The target is a protein from a Nitrososphaeria archaeon that contains a dihydroneopterin aldolase MtpD C-terminal domain; the sequence used may be just one domain of it.

Target sequence: MTELDLARRYFSLKMNDRERAIFETGIALSTILHLLHGMPIPRSRSAVRRLERAMEEVAKTQPFRRRVRVKIYPRARGGVYGYDVARGENVYASVEVRYGSSSVIGELRWIRRLGYPLMYIKEIKNHGK

The site lies mainly on helical stretches from Arg20 to Leu36 and from Arg50 to Thr61, and on the loops that follow them, His37 to Pro42 and Gln62 to Arg65. The binder was a 120-residue nanobody, numbered sequentially along its chain rather than by an antibody scheme.

Starting nanobody: QVQLQESGGGLVQPGGSLRLSCTASESISSIFYMGWYRQISGKERELVARILIAIGFIDYSDSVKGRFTITRDNTKNTVYLQMNSLKRGDTAVYYCNAKLVRGFGLFDIWGQGTQVTVSS

Folding the sequences together gives this model.
């Protein structure tokens, strides 16, 4: 069982803690990518770090997020409006979600070989009671 | 449910100034960014200015840089757009926008729009 989950009744009864944790991890990674879409990247490293922290804080407001880490790698040359980040070439994220007895770590990163940003499940842990 | 209330539009001569305000029905601290878009007649809605509430980072369109200033008052859940040196090309309906991250994703809220007319 998890902490209070007001949305539980809308999910399939066949869904277990692991499946729910994986689902929420995917939502969390997608949220981070979508928040950056169309956002200008600050040019100073200190401003970039503040943006990273702001994104981490906002993403953690979603249920069951335990840890969120965001790294933004500024482009050497970007547009005034910051749309350069929208494609995910400059973004790394890691999210840990805990739902009931399961913890899941997911990542968002640019995969050079694939030519696009990939969201994937890196680790799944079950916690005994 | 977050609602946005806009005010401050009107008729002004070229070179004049107006101040728009937008008040959120809930604390601004739950909002990721807030700002204004405008729709010039016959065109699609475009960004004017927005502010990332948590860190104060501001994004202006090129067409308004140096003339418009966005500010915030977190105690009143309000952002302001000071529009100086107005031009006929600034004539548009101005819409307040807020983006929240809550529950299951991103949530966009729009105000009703306020008309700004720059005419001699």
């Amino acid at each position: 069982m998890t902490e209070l989950d007001l949305a539980r009744r809308y999910f399939s009864l066949k869904m277990n803690d692991r499946e729910r944790a994986i689902f929420e991890t995917g939502i969390a990674l997608s949220t981070i990518l979508h928040l950056l879409h169309g956002m200008p990247i600050p040019r100073s490293r200190s401003a970039v770090r503040r943006l990273e922290r702001a994104m981490e804080e906002v993403a953690k407001t979603q249920p069951f997020r335990r840890r969120v880490r965001v790294k933004i790698y500024p482009r050497a040359r970007g547009g005034v409006y910051g749309y350069d980040v929208a494609r995910g070439e400059n973004v790394y994220a890691s999210v840990e979600v805990r739902y009931g007895s399961s913890s899941v770590i997911g990542e968002l990163r640019w995969i050079r070989r694939l030519g696009y940003p990939l969201m994937y499940i890196k680790e799944i842990k079950n916690h005994g009671k | 449910q977050v609602q946005l209330q806009e005010s401050g539009g009107g008729l002004v001569q070229p070179g004049g100034s107006l101040r728009l305000s937008c008040t959120a029905s809930e604390s601004i601290s739950s909002i990721f960014y807030m700002g204004w878009y405008r729709q010039i007649s016959g065109k699609e809605r475009e960004l004017v200015a927005r502010i990332l509430i948590a860190i104060g980072f501001i994004d202006y369109s090129d067409s308004v840089k140096g003339r418009f200033t966005i500010t915030r008052d977190n105690t009143k859940n309000t952002v302001y757009l000071q529009m100086n040196s107005l031009k006929r090309g600034d004539t548009a309906v101005y819409y307040c926008n807020a983006k929240l991250v809550r529950g299951f994703g991103l949530f966009d809220i729009w105000g009703q729009g306020t008309q700004v007319t720059v005419s001699s």

Every structure and outcome here was computed by prediction, and none was measured in an assay. A script chose each round's mutations, always in the nanobody, and applied them to the current lead. At first this was the starting design, which the model could not place reliably on the target.

Round 1 combined p.Asp59Thr/p.Val101Leu/p.Phe104Met, and predicted binding was reduced. These mutations removed a charge from CDR2 and exchanged hydrophobic residues in CDR3. Neither parent nor variant had a dependable pose, so contacts cannot explain the difference.

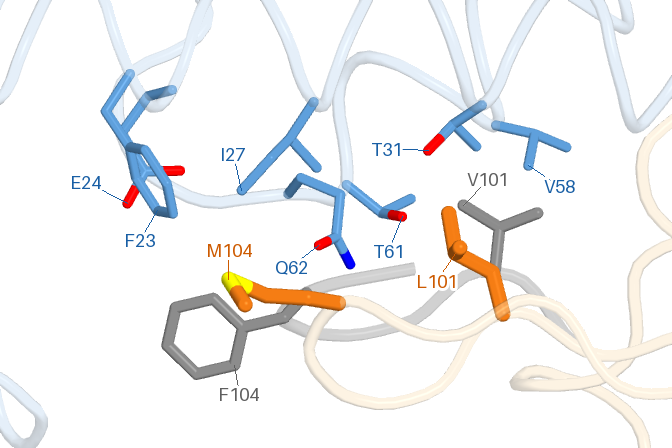
Mutations p.Phe104Met/p.Val101Leu with target Phe23, Glu24, Ile27 and Val58; in the close-ups, old side chains are gray, new ones orange and target residues blue. Here and below, any dashes link polar atoms that lie close in one sampled model; the text follows the consensus of the predictions, so the two can differ.

In round 2, p.Arg50Lys/p.Lys99Arg/p.Phe104His made the modelled interaction stronger, and the variant became the current lead. A credible pose emerged, with Lys50 in CDR2 against target Met39. In CDR3, Arg99 touched target Leu35 and hydrogen-bonded to the backbone of Leu35 and His37, while His104 lay against target Phe23, Glu24 and Ile27 and hydrogen-bonded to Glu24. Arginine's several donors suit exposed carbonyls at a helix end, and histidine offers polar atoms that phenylalanine lacks. Either may have helped, but no mutation was tested alone.

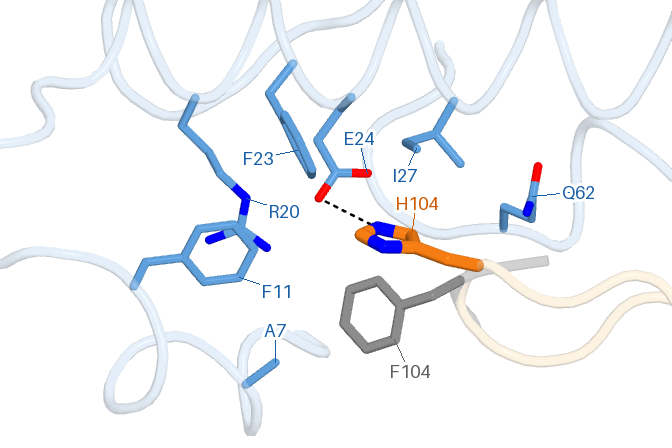
Mutation p.Phe104His with target Phe23, Glu24, Ile27 and Gln62.

Round 3 brought p.Leu52Pro/p.Val101Thr/p.Gly103Glu and a large predicted loss. In the current lead, Leu52 in CDR2 touched target Leu51, Val101 rested on target Thr31, Val58 and Gln62, and the backbone of Gly103 hydrogen-bonded to that glutamine. The variant had no reliable pose. Proline restricts the backbone and replacing glycine can strain a turn, so either loop may have been distorted.

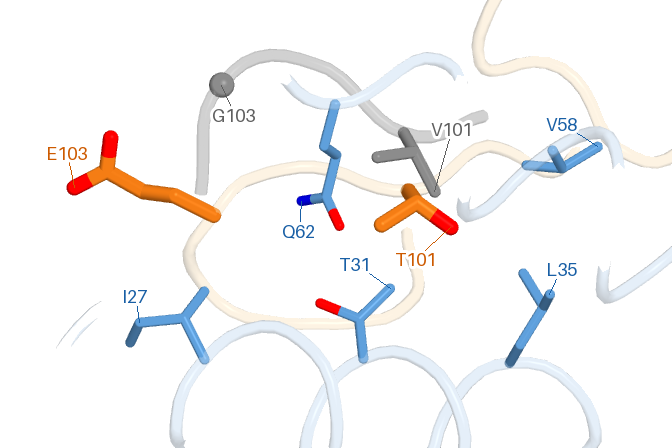
Mutations p.Val101Thr/p.Gly103Glu, overlaid on the earlier design's pose, with target Thr31, Val58 and Gln62.

With p.Ser30Trp/p.Ile31Phe/p.Arg99Ser in round 4, predicted binding fell sharply. In CDR1, Ser30 had touched target Thr61 and Ile31 had only grazed target Val58; after the change, the pose was uncertain. Serine is probably too short to reach the backbone that Arg99 held, although the new aromatic rings could also have crowded the interface.

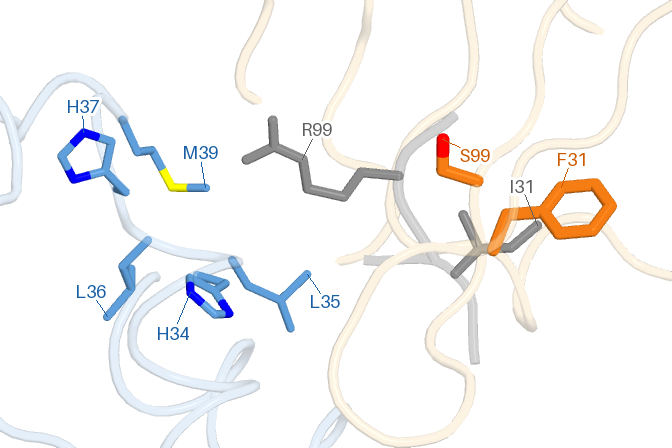
Mutations p.Arg99Ser/p.Ile31Phe with target His34, Leu35, His37 and Met39.

Round 5 tested p.Phe57Tyr/p.Gly103Val/p.Leu106Asp, which made the modelled interaction much weaker. Phe57 in CDR2 had been at the fringe, near target Ala47 and Arg50, while Leu106 in CDR3 had leaned on target His34 and Leu35. No trustworthy pose remained. A branched residue replacing Gly103 or a charge beside target Leu35 could each be responsible.

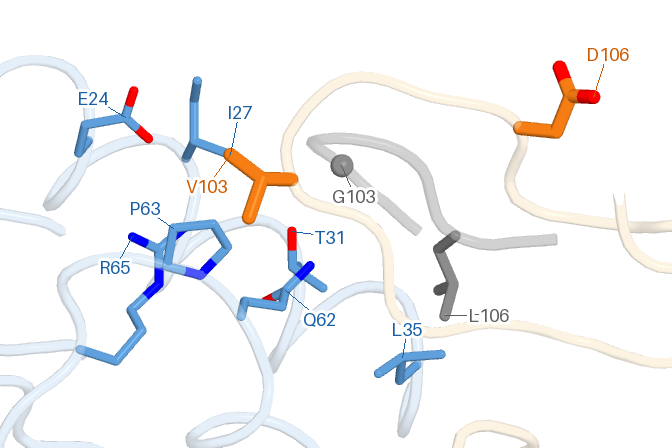
Mutations p.Gly103Val/p.Leu106Asp with target Thr31, Leu35 and Gln62.

The round 6 set, p.Ser30Tyr/p.Phe32Val/p.Arg99Trp, was predicted to impair binding. Phe32 in CDR1 had filled a hydrophobic patch formed by target Leu35, Met39, Leu51, Ala54, Met55 and Val58. The variant could not be placed with confidence. Valine would probably cover less of that patch, and tryptophan could hardly reproduce the hydrogen bonding of Arg99.

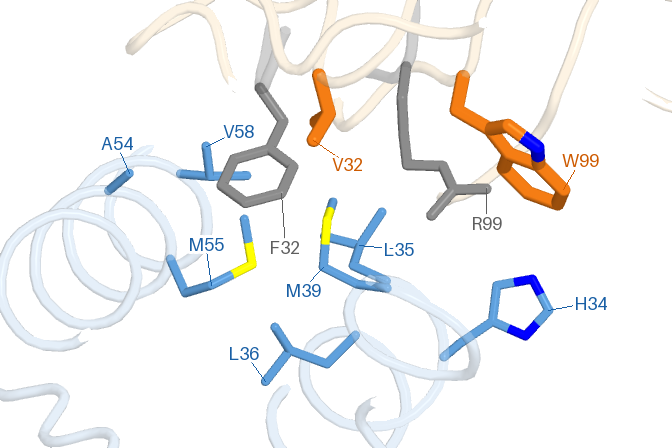
Mutations p.Phe32Val/p.Arg99Trp with target Leu35, Met39, Met55 and Val58.

Round 7 paired p.Tyr33Phe/p.Phe57Tyr for a predicted gain, and both were carried forward. Phe33 in CDR1 touched target Met39 just as tyrosine had, suggesting that the hydroxyl was dispensable. Tyr57 settled against target Ala47 and Arg50, which phenylalanine had only brushed. That closer fit may explain the gain, though the effects were not separated. Tyr57 had also been in round 5, so a losing combination can contain a usable mutation.

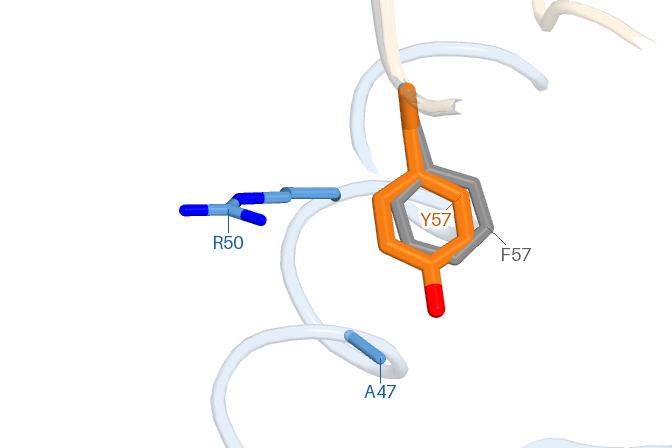
Mutation p.Phe57Tyr with target Ala47 and Arg50.

In round 8, p.Gly103Arg/p.Leu106Phe greatly reduced predicted binding. The backbone bond from Gly103 to target Gln62 and the packing of Leu106 on target His34 and Leu35 gave way to an unreliable pose. Both replacements added bulk to CDR3, which may have had little room for it.

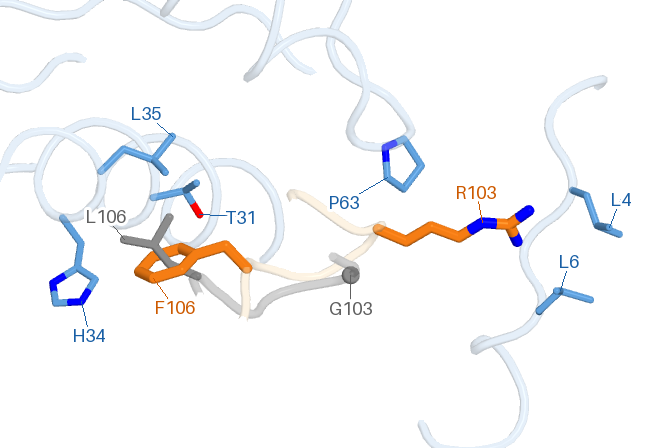
Mutations p.Gly103Arg/p.Leu106Phe with target Thr31, His34, Leu35 and Pro63.

Round 9 introduced p.Ser30Gln/p.Phe33Leu/p.Arg99Tyr, and the modelled interaction got far weaker. Ser30 had been marginal near target Val58 and Thr61, Phe33 had rested on target Met39, and Arg99 had bonded to the backbone of target Leu35 and His37. The variant had no convincing placement. Losing arginine was again a plausible cause, since tyrosine's hydroxyl cannot span several carbonyls.

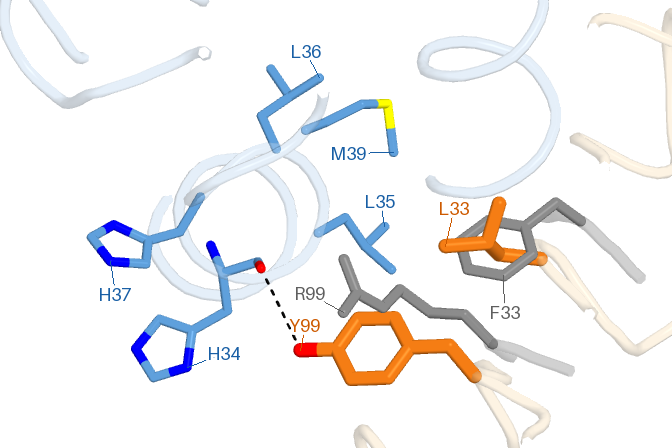
Mutations p.Arg99Tyr/p.Phe33Leu with target His34, Leu35, His37 and Met39.

For p.Ser30Asp/p.Phe32Tyr/p.Val101Thr, in round 10, the result was a large predicted loss. Each mutation added polarity near target Val58, which Ser30 had skimmed and both Phe32 and Val101 had packed against. The pose became uncertain. Tyrosine and threonine roughly preserve the shapes they replace, so burying hydroxyls without partners may have been the cost.

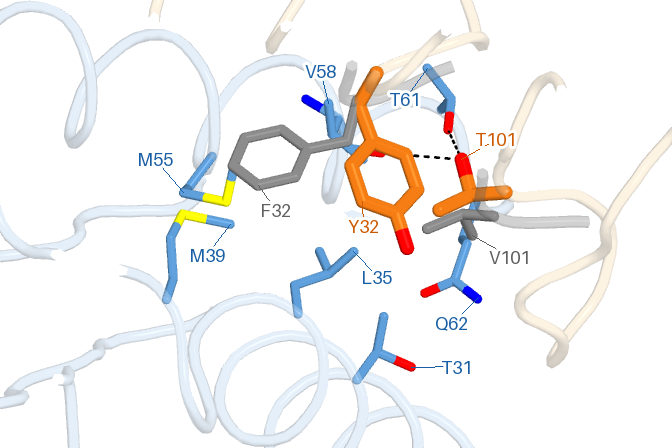
Mutations p.Phe32Tyr/p.Val101Thr with target Leu35, Met55, Val58 and Gln62.

Round 11 tried p.Gly103Leu/p.Leu106Phe, which was predicted to impair binding severely. As in round 8, a CDR3 that had contacted target Gln62, His34 and Leu35 could no longer be positioned reliably. Glutamate, valine, arginine and leucine at position 103 had now all accompanied large losses. This suggests a need for glycine's small size or flexibility, although other mutations were always present.

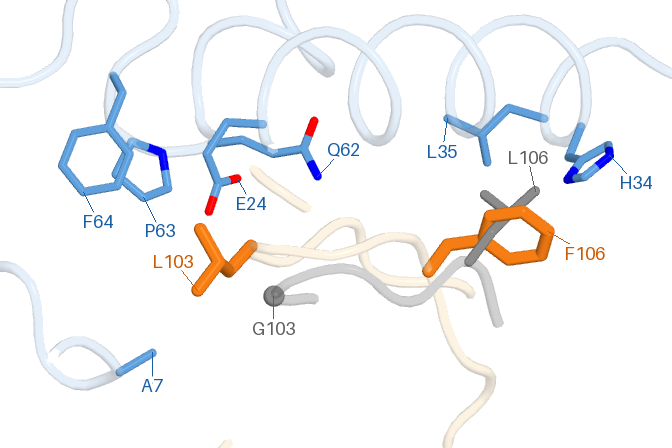
Mutations p.Gly103Leu/p.Leu106Phe with target His34, Leu35, Gln62 and Pro63.

In round 12, p.Phe33Leu/p.Leu52Val/p.Leu106Ser greatly improved predicted binding and became the current lead. Ser106 touched target Thr31 and His34 and hydrogen-bonded to the histidine, which leucine's side chain could not do. Val52 kept target Leu51 and exchanged target Ala54 for Met39, while Leu33 only grazed target Leu35 and Met39.

Neighboring contacts shifted too. Lys50 gained a hydrogen bond to the backbone of target Gly38, Ile55 reached target Leu51, and Tyr57 moved from target Arg50 to Met39. Phe32 lost target Met39, and the nanobody's Ala54 lost target Glu57. The smaller side chains may together have let CDR2 settle against the target loop, but the credit cannot be divided.

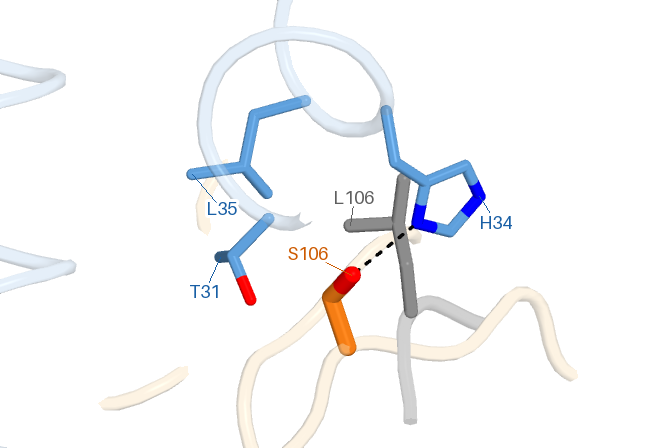
Mutation p.Leu106Ser with target Thr31, His34 and Leu35.

Round 13 applied p.Ala54Leu/p.Ser106Val/p.Phe107Leu, and predicted binding was reduced. Leu54 in CDR2 packed on target Ala54 and Glu57, where alanine had made little contact. Val106 added target Leu35 but lacked serine's hydrogen bond to His34, and Leu107 lost phenylalanine's faint touch on that histidine. Arg99 and Tyr57 also lost their bonds to the backbone of target His34 and Pro40, respectively. The added packing apparently did not make up for these polar contacts.

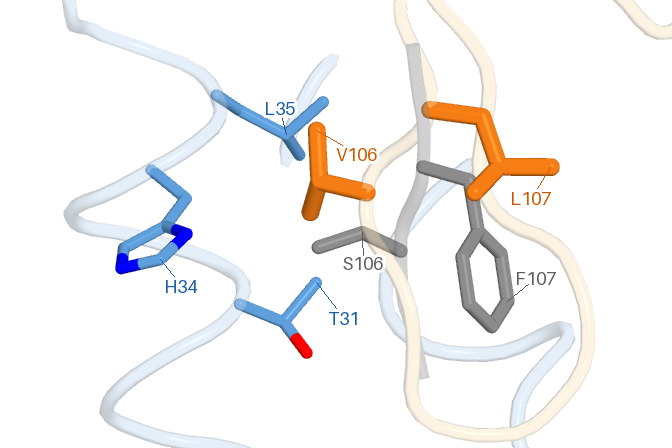
Mutations p.Ser106Val/p.Phe107Leu with target Thr31, His34 and Leu35.

With p.Val52Ile/p.Tyr57Asn/p.Ser106Thr in round 14, the modelled interaction became much weaker. Ile52 kept valine's partners. Tyr57 had lain against target Met39 and Pro42 and bonded to the Pro40 backbone, whereas the shorter Asn57 scarcely reached target Pro42 and Ala47. Thr106 retained a hydroxyl but made no hydrogen bond to target His34, and Arg99 lost its contacts with that residue. Position and reach evidently mattered as much as having a polar group.

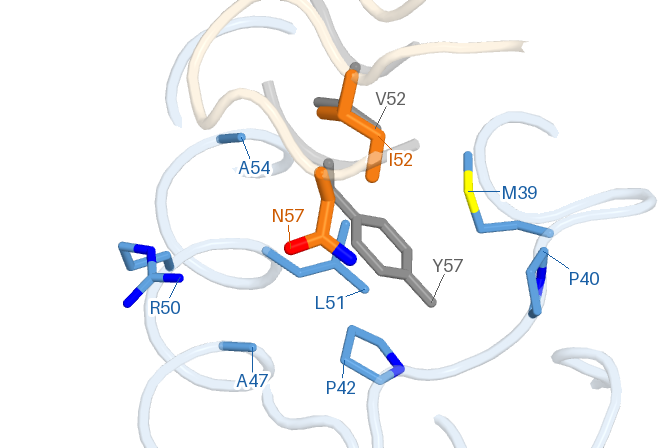
Mutations p.Tyr57Asn/p.Val52Ile with target Met39, Pro40, Pro42 and Leu51.

Round 15 made p.Tyr57Gly/p.Arg99Gly, with a large predicted loss. This removed the side chains that had gripped the target backbone at Pro40 and at His34, Leu35 and His37, together with their packing. No dependable pose was left, as might be expected if either residue served as an anchor.

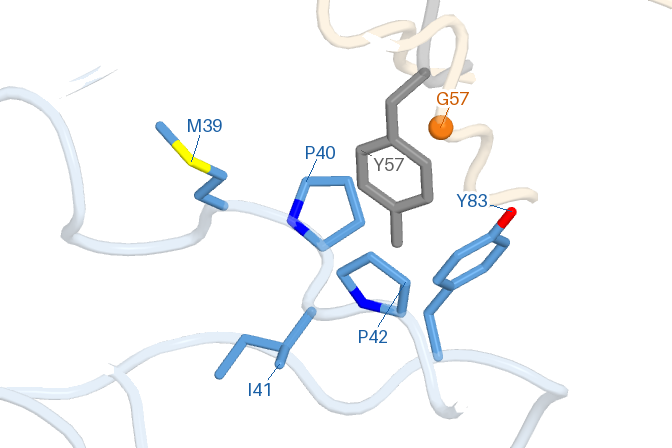
Mutation p.Tyr57Gly with target Met39, Pro40, Ile41 and Pro42.

In round 16, p.Ala54Phe/p.Ile58Thr was predicted to impair binding. Phe54 packed on target Ala54 and Val58, improving on alanine's light touch, while CDR2 position 58 had no stable contact before or after. However, Val52 traded target Leu51 for Pro40, and Tyr57 lost both target Met39 and its bond to Pro40. As in round 13, extra bulk at position 54 may have nudged CDR2 out of place.

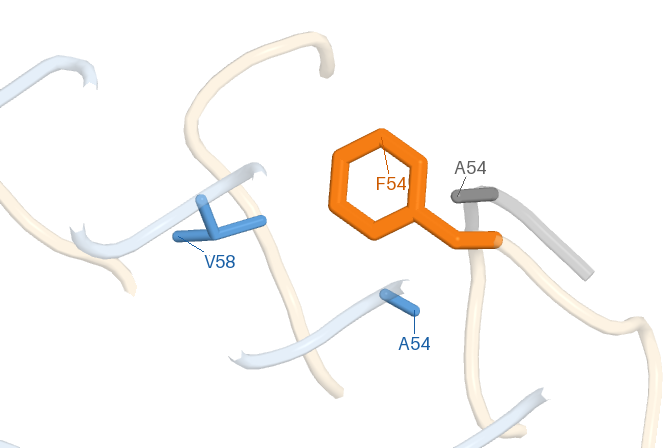
Mutation p.Ala54Phe with target Ala54 and Val58.

Round 17 combined p.Ile28Leu/p.Asp108Asn, and predicted binding dropped steeply. Position 28 in CDR1 made no lasting target contact in either form. Asp108 in CDR3 had hydrogen-bonded to target His34, whereas Asn108 held no steady contact, so the carboxylate may be the better partner for histidine. Tyr57 also lost target Met39 and Pro40, and His104 its packing on target Glu24, hinting at a wider shift. An indirect effect of Leu28 cannot be excluded.

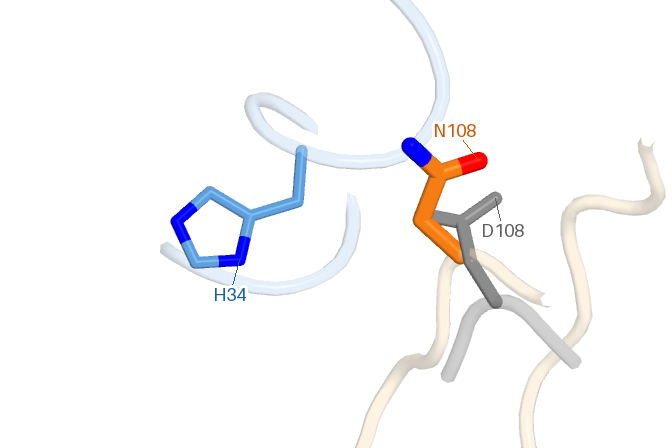
Mutation p.Asp108Asn with target His34.

Round 18 tested p.Val52Phe/p.Tyr57Met/p.Arg99Ile, and the modelled interaction got far weaker. Phe52 still touched target Met39 and Leu51, though Phe32 lost Leu51. Met57 packed on target Pro42 and Leu51, and Ile99 on target Leu35, but the backbone hydrogen bonds made by tyrosine and arginine were gone. Hydrophobic contact alone seemed a poor substitute.

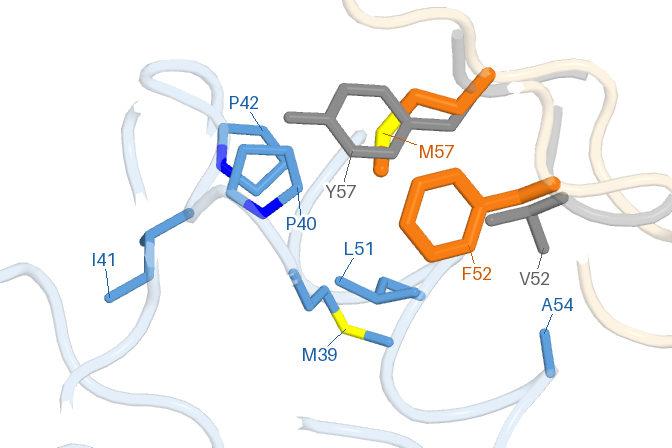
Mutations p.Tyr57Met/p.Val52Phe with target Met39, Pro40, Pro42 and Leu51.

The best design overall came from round 12 and carried p.Tyr33Leu/p.Arg50Lys/p.Leu52Val/p.Phe57Tyr/p.Lys99Arg/p.Phe104His/p.Leu106Ser. Its predicted binding was greatly improved over the start, with moderate confidence in the modelled interface.

Final nanobody: QVQLQESGGGLVQPGGSLRLSCTASESISSIFLMGWYRQISGKERELVAKIVIAIGYIDYSDSVKGRFTITRDNTKNTVYLQMNSLKRGDTAVYYCNARLVRGHGSFDIWGQGTQVTVSS

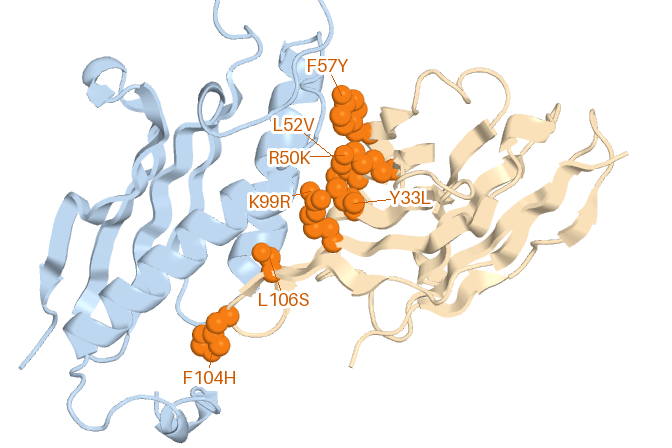
The whole final complex, with the target pale blue, the nanobody pale orange and side chains that differ from the start as orange spheres.

For this target, the predictions favored a hydrophobic center surrounded by well-placed hydrogen bonds. At the center, they favored nonpolar side chains: Phe32 on target Leu35, Leu51, Ala54, Met55 and Val58, flanked by Val52, Ile55 and Val101. Around it, they favored long side chains able to bond to the target backbone, with Arg99 at His34, Leu35 and His37, Lys50 at Gly38, and Tyr57 at Pro40. Target His34 was best served by a small hydroxyl-bearing residue and a carboxylate, Ser106 and Asp108. His104 supplied a polar ring for target Glu24, Pro63 and Phe64, while the backbone from Gly103 to Gly105 bonded to target Gln62. At the edge, Asp59 touched target Pro40 and framework Lys65 bonded to target Tyr83.

The predictions disfavored replacing Gly103 or Arg99, shrinking Phe32, adding hydroxyls at positions 32 and 101, enlarging the nanobody's Ala54, neutralizing Asp108, and giving up the hydrogen bonds of Tyr57 or Ser106 for extra packing. Because mutations always came in groups, each preference is an inference, best supported where it recurred in different combinations.